# Mutating a minibinder against an archaeal VapC toxin

The target was a type II toxin-antitoxin system VapC family toxin from a Candidatus Bathyarchaeota archaeon.

Target sequence: MERNEEIVVDASVVVKWFVEEEYSTEALKLRNDYVVRLIDVVAPALLPFEVLNALRYNPEFGEKDLKEVAEALMKYDLWLFPILGKLAERTIENALKYDITIYDSSYISLAEVEDKPLYTADEKLLMKLKGNFYAHHITEYKRKI

Starting minibinder, 69 residues: MKKLTREELREALRPLAARFVALEPIKTEEAFYERYAIRREMRQLVADNGGTEEQFDEMYDLIDAARAQ

Co-folded model of the target and the binder:
Amino acid sequence: MERNEEIVVDASVVVKWFVEEEYSTEALKLRNDYVVRLIDVVAPALLPFEVLNALRYNPEFGEKDLKEVAEALMKYDLWLFPILGKLAERTIENALKYDITIYDSSYISLAEVEDKPLYTADEKLLMKLKGNFYAHHITEYKRKI
Amino acid sequence: MKKLTREELREALRPLAARFVALEPIKTEEAFYERYAIRREMRQLVADNGGTEEQFDEMYDLIDAARAQ
Repeated sequence: MERNEEIVVDASVVVKWFVEEEYSTEALKLRNDYVVRLIDVVAPALLPFEVLNALRYNPEFGEKDLKEVAEALMKYDLWLFPILGKLAERTIENALKYDITIYDSSYISLAEVEDKPLYTADEKLLMKLKGNFYAHHITEYKRKI
Repeated sequence: MKKLTREELREALRPLAARFVALEPIKTEEAFYERYAIRREMRQLVADNGGTEEQFDEMYDLIDAARAQ
């Protein structure tokens, strides 16, 4: 019996769906699996804000390009979690435990609460989370057939 | 193990899609997690009964159809 897999991603991965840069090939493998329905992808509701903000400072992205990114994010229809209830409590606990921002904490905290892997390209975050069972570098993502 | 036919799967998914859409305007934490649970149940039901891209697309089409109602 094949099971549908759920995966948490952060903005460092999703930005690479729109920009060719380091680890874009790996990030696109995950995105392509999502598009063909082999996996489901979840994230905190902060995600679209972080993606747009990151691309806002890329000189290749003008107003029209950013509007197209916003449209694409809506069409991807990732499942976005508000920071409420158990997710909010875990986010606060982890931010203090790992000495990371609330923003960064929300991604690993969602992964823990939902018992799902987080894939990130943020190597500084991974260093601070060293030893966390749920945190993986995007290069560890294995394509689903 | 007996899998649902494509038609049986569609009929099993239809009430879940309707309930999913009915909860969309309710902005409580409980409604959010209920919608998430329904989405997971629908995806698991599809995965258990073929799990093809076409079947997942039909699942999402049922949700879209319920929204148009």

All structures and binding effects here are a prediction model's estimates, presumably sensible but never measured.

## Helix 2 and the target's strands

Round 1 introduced Y33→D in binder helix 2, where the tyrosine had rested against target F81 and K86. The mutation was predicted to weaken binding, so the starting design remained the baseline, the best design so far. The aspartate found no lasting partner, probably being too short and polar to cover F81.

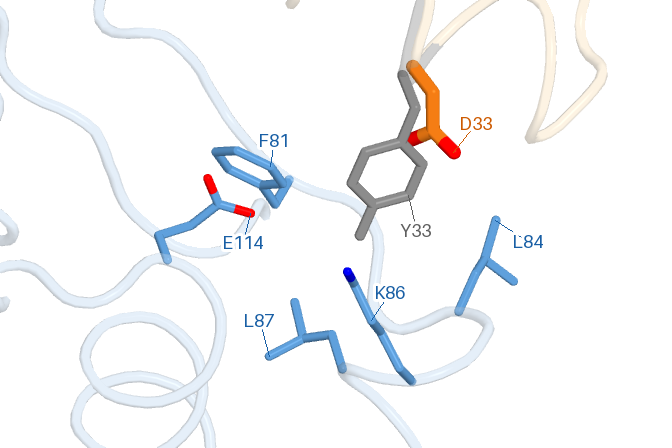
Y33→D near target F81 and K86, with the old side chain gray, the new one orange and target residues blue. In every panel, a dashed line is a polar contact in that particular model; only those that persist from model to model count as bonds in the text.

Round 2 combined E29→R, Y36→E, R39→D and F56→Y. Binder E29 had touched target L84, and binder F56 target R37. Binder Y36 had contacted target E6, W79 and F81, while binder R39 had met target D40 and W79. Predicted binding weakened, and the variant could not be placed reliably. New carboxylates facing the acidic E6 and D40 plausibly caused repulsion.

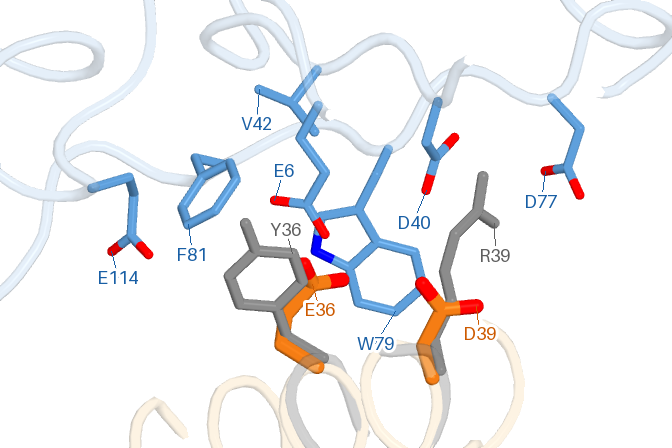
Y36→E and R39→D, overlaid on the baseline pose near target E6, D40, W79 and F81.

Round 3 tried E29→K, Y33→W, R39→Q and E53→D, at positions whose target partners had included L84, F81, D40 and V36, respectively. The set was predicted to weaken binding greatly. No trustworthy pose emerged. Glutamine could not have kept the salt bridge to D40, though any of the mutations might have contributed.

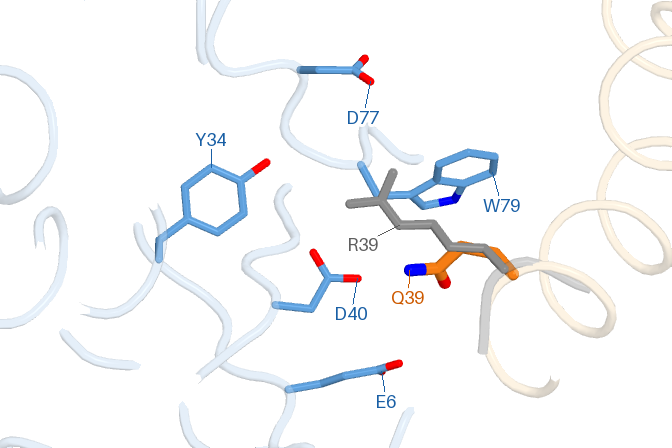
R39→Q, overlaid on the baseline pose near target D40, D77 and W79.

Round 4 made the single mutation R40→E. The arginine had formed a salt bridge with target E6 while lying near the positive target K116. Modelled binding fell sharply, and the binder's placement became uncertain. Repulsion from E6 apparently outweighed any attraction to K116.

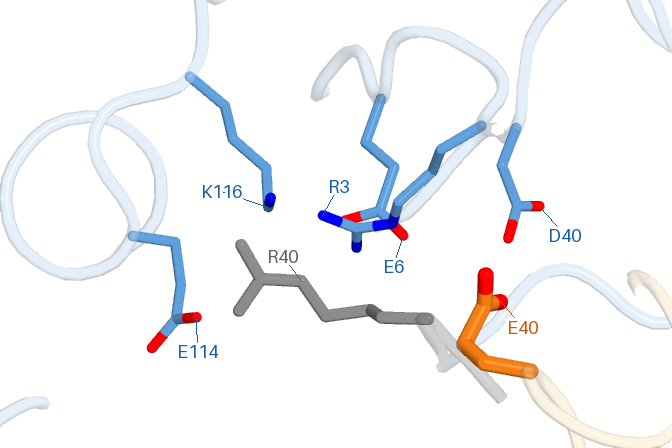
R40→E among target E6, E114 and K116.

Round 5 paired F32→Y with F56→L. Binder F32 had nestled against target W79, L80, F81 and P82, and binder F56 against target R37. The pair was predicted to weaken binding and gave no dependable pose. An added hydroxyl may have suited the nonpolar patch poorly, or leucine may have covered R37 less well.

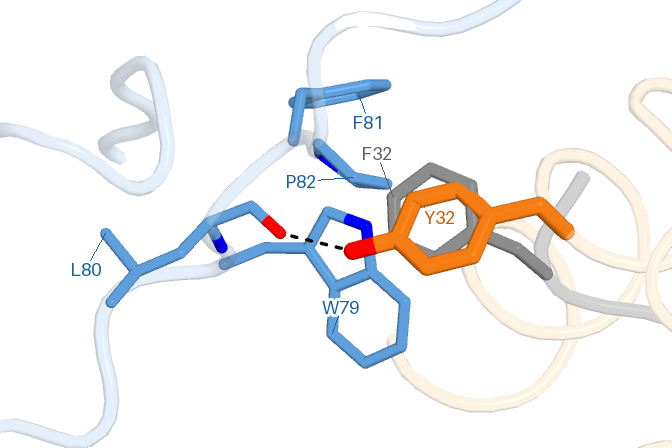
F32→Y beside target W79, L80, F81 and P82.

## Around target R37 and E6

Round 6 introduced Y60→S in helix 3, where the ring had leaned on target R37. This was predicted to strengthen binding, and the variant became the baseline. The serine hydrogen-bonded to R37, while binder R43 lost its bond to that residue's backbone. The new polar contact may have been worth more than the packing it replaced.

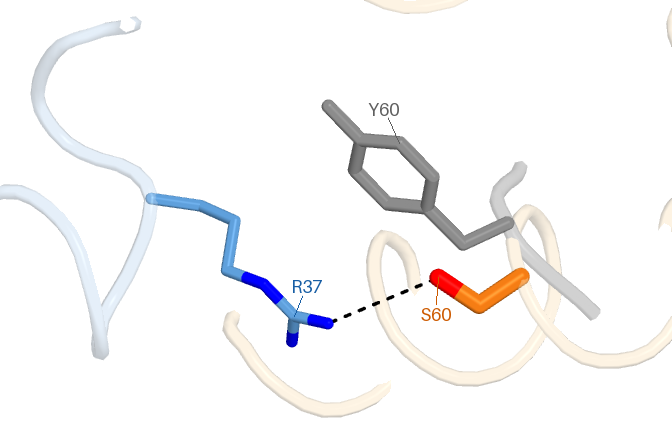
Y60→S beside target R37.

Round 7 combined F20→L, E29→Q, Y36→H and E53→R. Binder F20, in helix 1, had touched target W79, and binder Y36 had met target E6, V42, W79 and F81. The two glutamates had lain against target L84 and V36. Computed binding was much weaker, and no reliable complex formed. Reduced aromatic cover for W79 was one possible cause, but no mutation could be singled out.

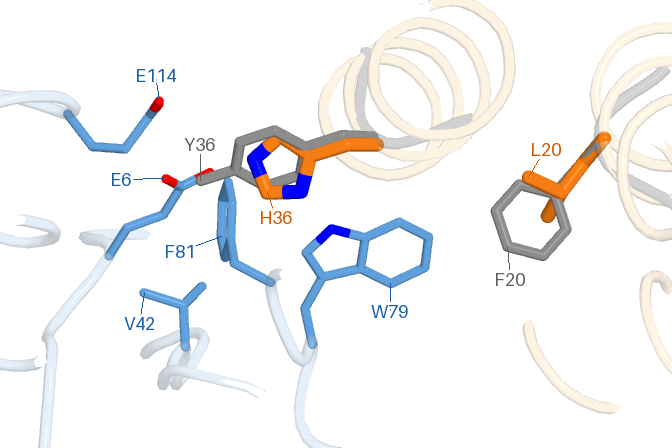
Y36→H and F20→L, overlaid on the baseline pose near target E6, W79 and F81.

Round 8 took Y36→H, at the same site by target E6 and W79, together with A47→R, where alanine had lacked a regular partner. The pair was predicted to strengthen binding, and both were carried forward. The histidine kept the hydrogen bond to target E6 and the packing against W79 and F81. The arginine made a salt bridge with target E5, despite the nearby positive target R3, and binder E29 gained a bond to the backbone of target K86. The added polar contacts may have helped, although the two mutations' effects were not separated.

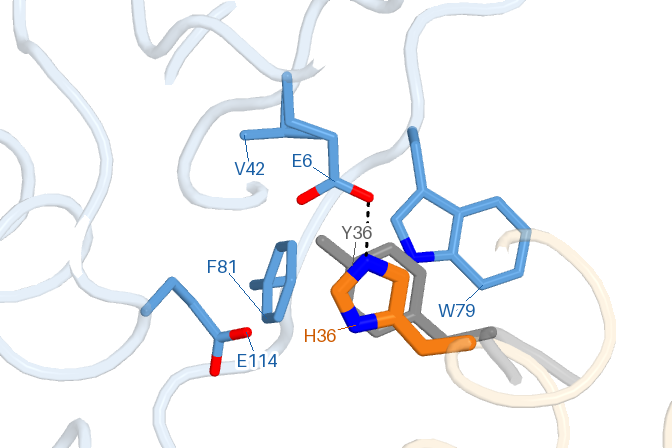
Y36→H among target E6, V42, W79 and F81.

Round 9 made E53→R and F56→W in helix 3, at residues that had touched target V36 and R37, respectively. Predicted binding dropped steeply. The tryptophan still lay against R37, but the arginine made no persistent contact. Salt bridges from binder R40 to target E6 and binder D57 to target R37 also vanished, suggesting that the larger side chains disturbed the wider fit.

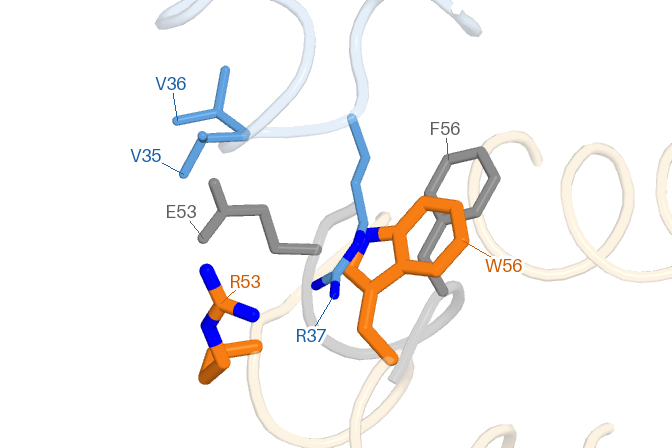
F56→W and E53→R beside target V36 and R37.

Round 10 applied I26→L, H36→Y, R47→A and E53→V. The binder's loop residue I26 had no settled partner, whereas the other three had contacted target residues including E6, E5 and V36, respectively. The combination was predicted to weaken binding. The tyrosine regained packing against target E6 and V42, the valine stayed on V36, and binder R39 engaged target D77. The salt bridge to E5 was gone, however, which may have offset those additions.

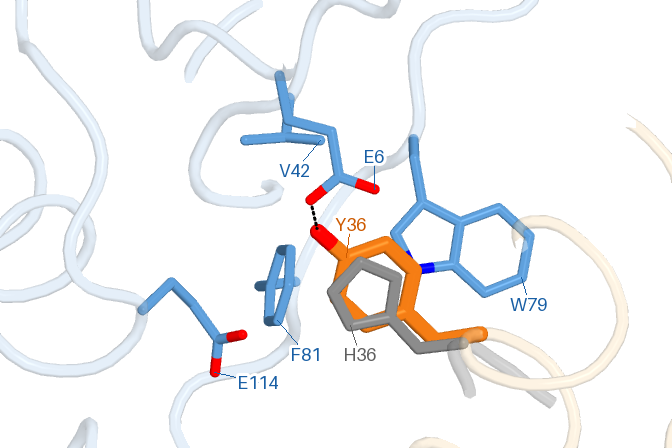
H36→Y among target E6, V42, W79 and F81.

## Around target D40 and W79

Round 11 combined Y33→R, E41→Q, R43→L and S60→Y. Binder Y33 had covered target F81, and binder R43 had formed salt bridges with target E5 and D40. Binder S60 by then only grazed target R37, and binder E41 had no consistent contact. The set was predicted to strengthen binding, and all four mutations entered the baseline.

The restored tyrosine both lay against R37 and hydrogen-bonded to it, the leucine rested on D40, and binder R33 brushed target E114. Binder Q41 remained unengaged. Binder R39 gained bonds to target D77, and binder R47 one to the R37 backbone, while binder E29 and D57 lost their bonds to target K86 and R37. The benefit may have come from this rearrangement as a whole, so it did not overturn round 6.

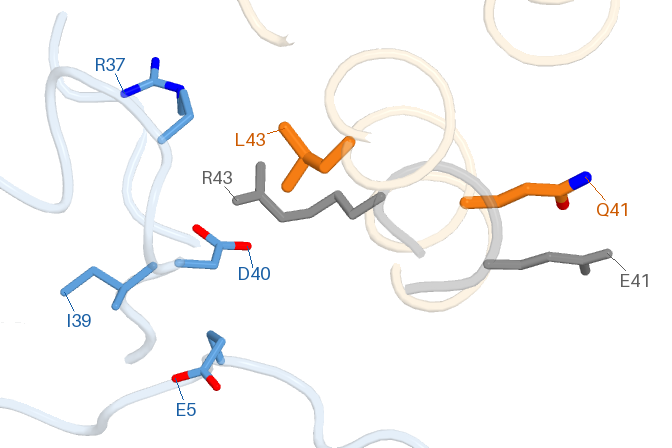
R43→L and E41→Q with target E5, R37 and D40.

Round 12 tried K27→I, F32→Q, R33→E and F56→D. Binder K27 and R33 had only skimmed target L84 and E114, whereas the phenylalanines had covered the target's W79 to P82 stretch and R37. Modelled binding weakened severely, leaving no credible pose. Exchanging two aromatic contacts for polar groups was the likeliest cause.

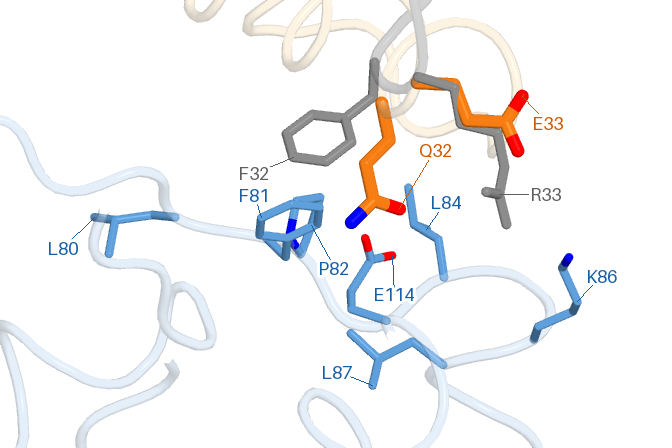
F32→Q and R33→E near target L80, F81, P82 and E114.

Round 13 tested F20→W alone, enlarging a ring that had rested on target W79. It was predicted to weaken binding greatly. The tryptophan still touched W79, so the contacts did not explain the loss. The site may have had little room for extra bulk.

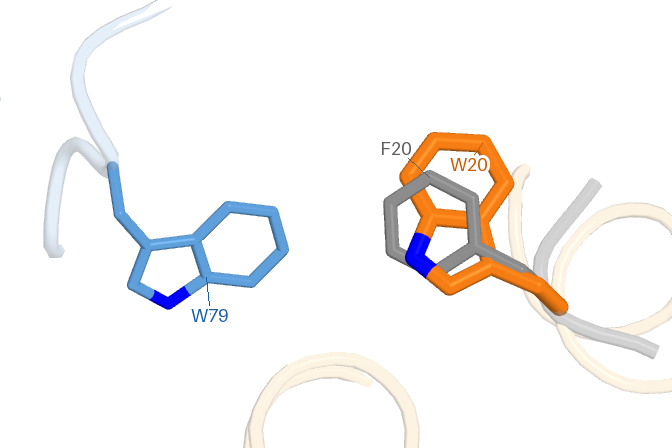
F20→W beside target W79.

Round 14 paired R39→K with F56→N. The arginine had bridged target D40 and D77, bonded to the D77 backbone and lain against target W79. The phenylalanine had covered target R37. Computed binding became far weaker. Lysine kept the D77 salt bridge and W79 contact but lost the rest, while asparagine hydrogen-bonded to R37. Among other shifts, binder R40 lost a salt bridge to target E114. Lysine's single amine probably could not replace the branched guanidinium group, though removing the ring may also have mattered.

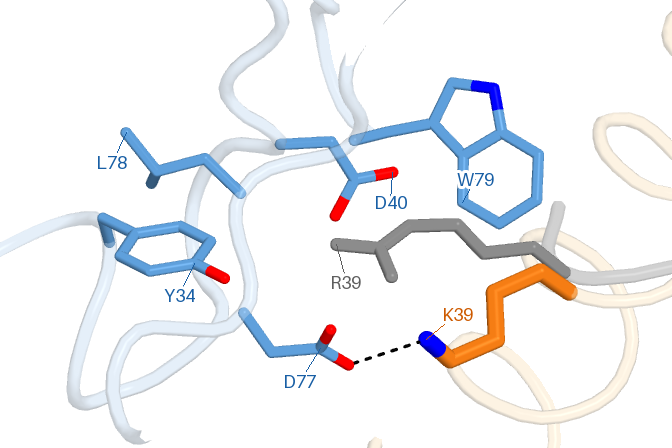
R39→K among target D40, D77 and W79.

## Along the contact face of helix 2

Round 15 introduced R47→N, where the arginine had hydrogen-bonded to the backbone of target R37. Predicted binding was essentially unchanged, and the baseline kept arginine. The asparagine made only glancing contact with target N4 and R37, while binder Y60 gained a hydrogen bond to target D77. Either the old bond contributed little or the new one compensated.

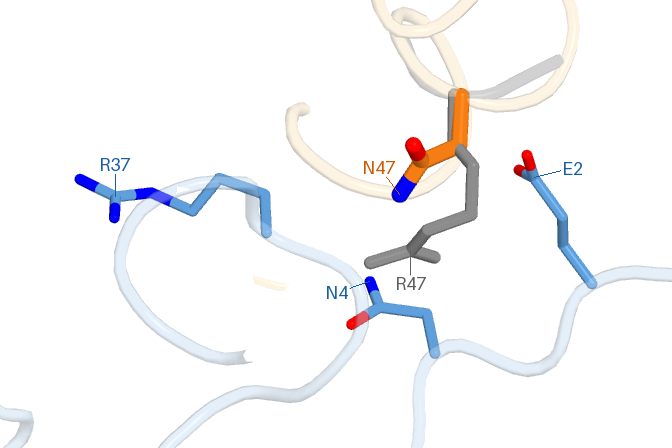
R47→N near target N4 and R37.

Round 16 made R35→I, at a residue that had lain against target W79. The mutation was predicted to weaken binding drastically, and the pose could no longer be trusted. Arginine can lay its flat, charged end over an indole ring, an arrangement that short, branched isoleucine presumably could not imitate.

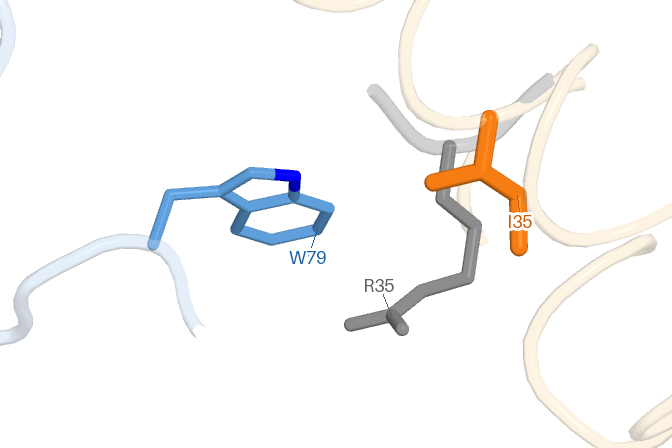
R35→I beside target W79.

Round 17 applied H36→Y and R47→A. The histidine had contacted target E6, W79 and F81, and the arginine the backbone of target R37. Modelled binding was much weaker. The tyrosine kept the histidine's partners and added target V42, but the alanine engaged nothing consistently. Binder R40 lost its salt bridge to target E114, and binder L43 left target D40. Since position 47 had tolerated asparagine, the larger ring at 36 was a reasonable suspect, although alanine might also have been costly.

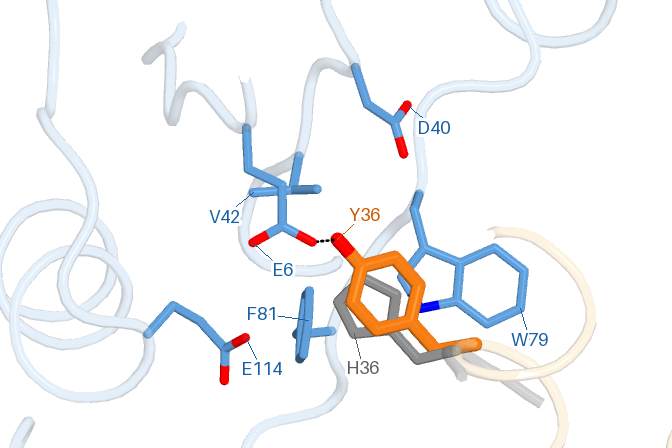
H36→Y with target E6, V42, W79, F81 and E114.

Round 18 combined E29→A, R35→A, R39→E and L43→S. Binder E29 had lightly touched target L84, G85 and K86, and binder L43 had rested on target D40. Both arginines had met target W79, with binder R39 also bridging target D40 and D77. The set was predicted to weaken binding greatly and yielded no convincing pose. It probably uncovered W79 while putting a negative charge between two aspartates.

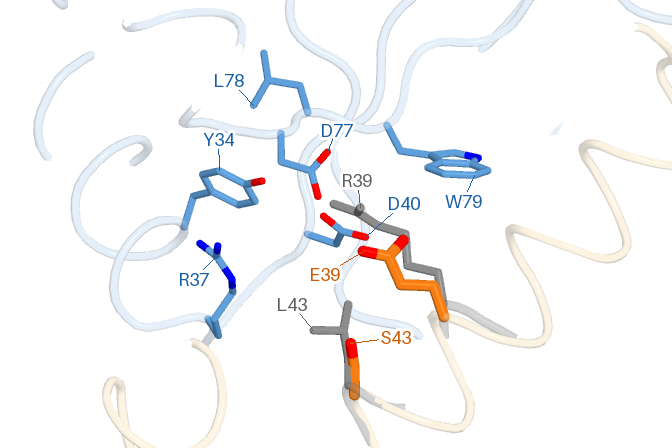
R39→E and L43→S, overlaid on the baseline pose near target D40, D77 and W79.

## The whole interface

The best design was the baseline from round 11, which differed from the start by Y33→R, Y36→H, E41→Q, R43→L and A47→R. Position 60 had returned to tyrosine. Its interface was modelled with confidence, and it was predicted to bind far more strongly than the starting design.

Final sequence: MKKLTREELREALRPLAARFVALEPIKTEEAFRERHAIRRQMLQLVRDNGGTEEQFDEMYDLIDAARAQ

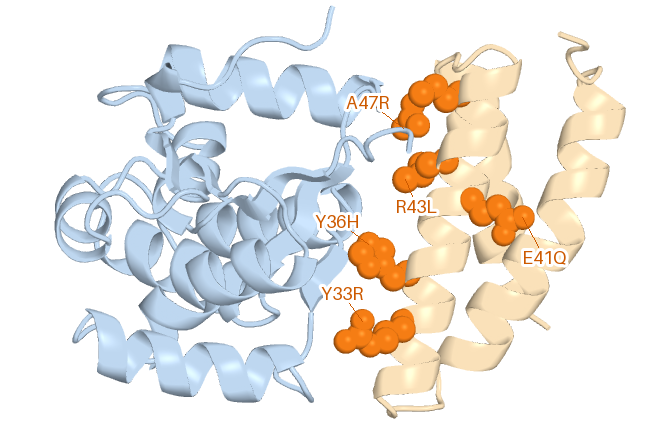
The final complex, with the target pale blue, the binder pale orange and side chains that differ from the start as orange spheres.

The predictions favored a binder that surrounded target W79 with F20, F32, R35, H36 and R39. Single mutations supported phenylalanine over tryptophan at 20 and arginine over isoleucine at 35. Support for phenylalanine at 32 and histidine at 36 came only from combined mutations.

They also favored positive charge opposite the target's acids, with binder R39 facing target D40 and D77, and binder R40 facing target E6 and E114. Against target R37, the best design placed F56 and Y60, although serine at 60 had been preferred in an earlier setting. Binder position 43 accepted leucine alongside other mutations, and position 47 accepted arginine or asparagine.

The predictions argued against acidic residues at binder positions 33 and 40, and less directly at 36 and 39. Every variant that replaced binder F56 also lost predicted binding, though none changed it alone. Extra bulk or hydrophobicity beside target W79 was best avoided, since the modelled fit there appeared to depend on side-chain shape.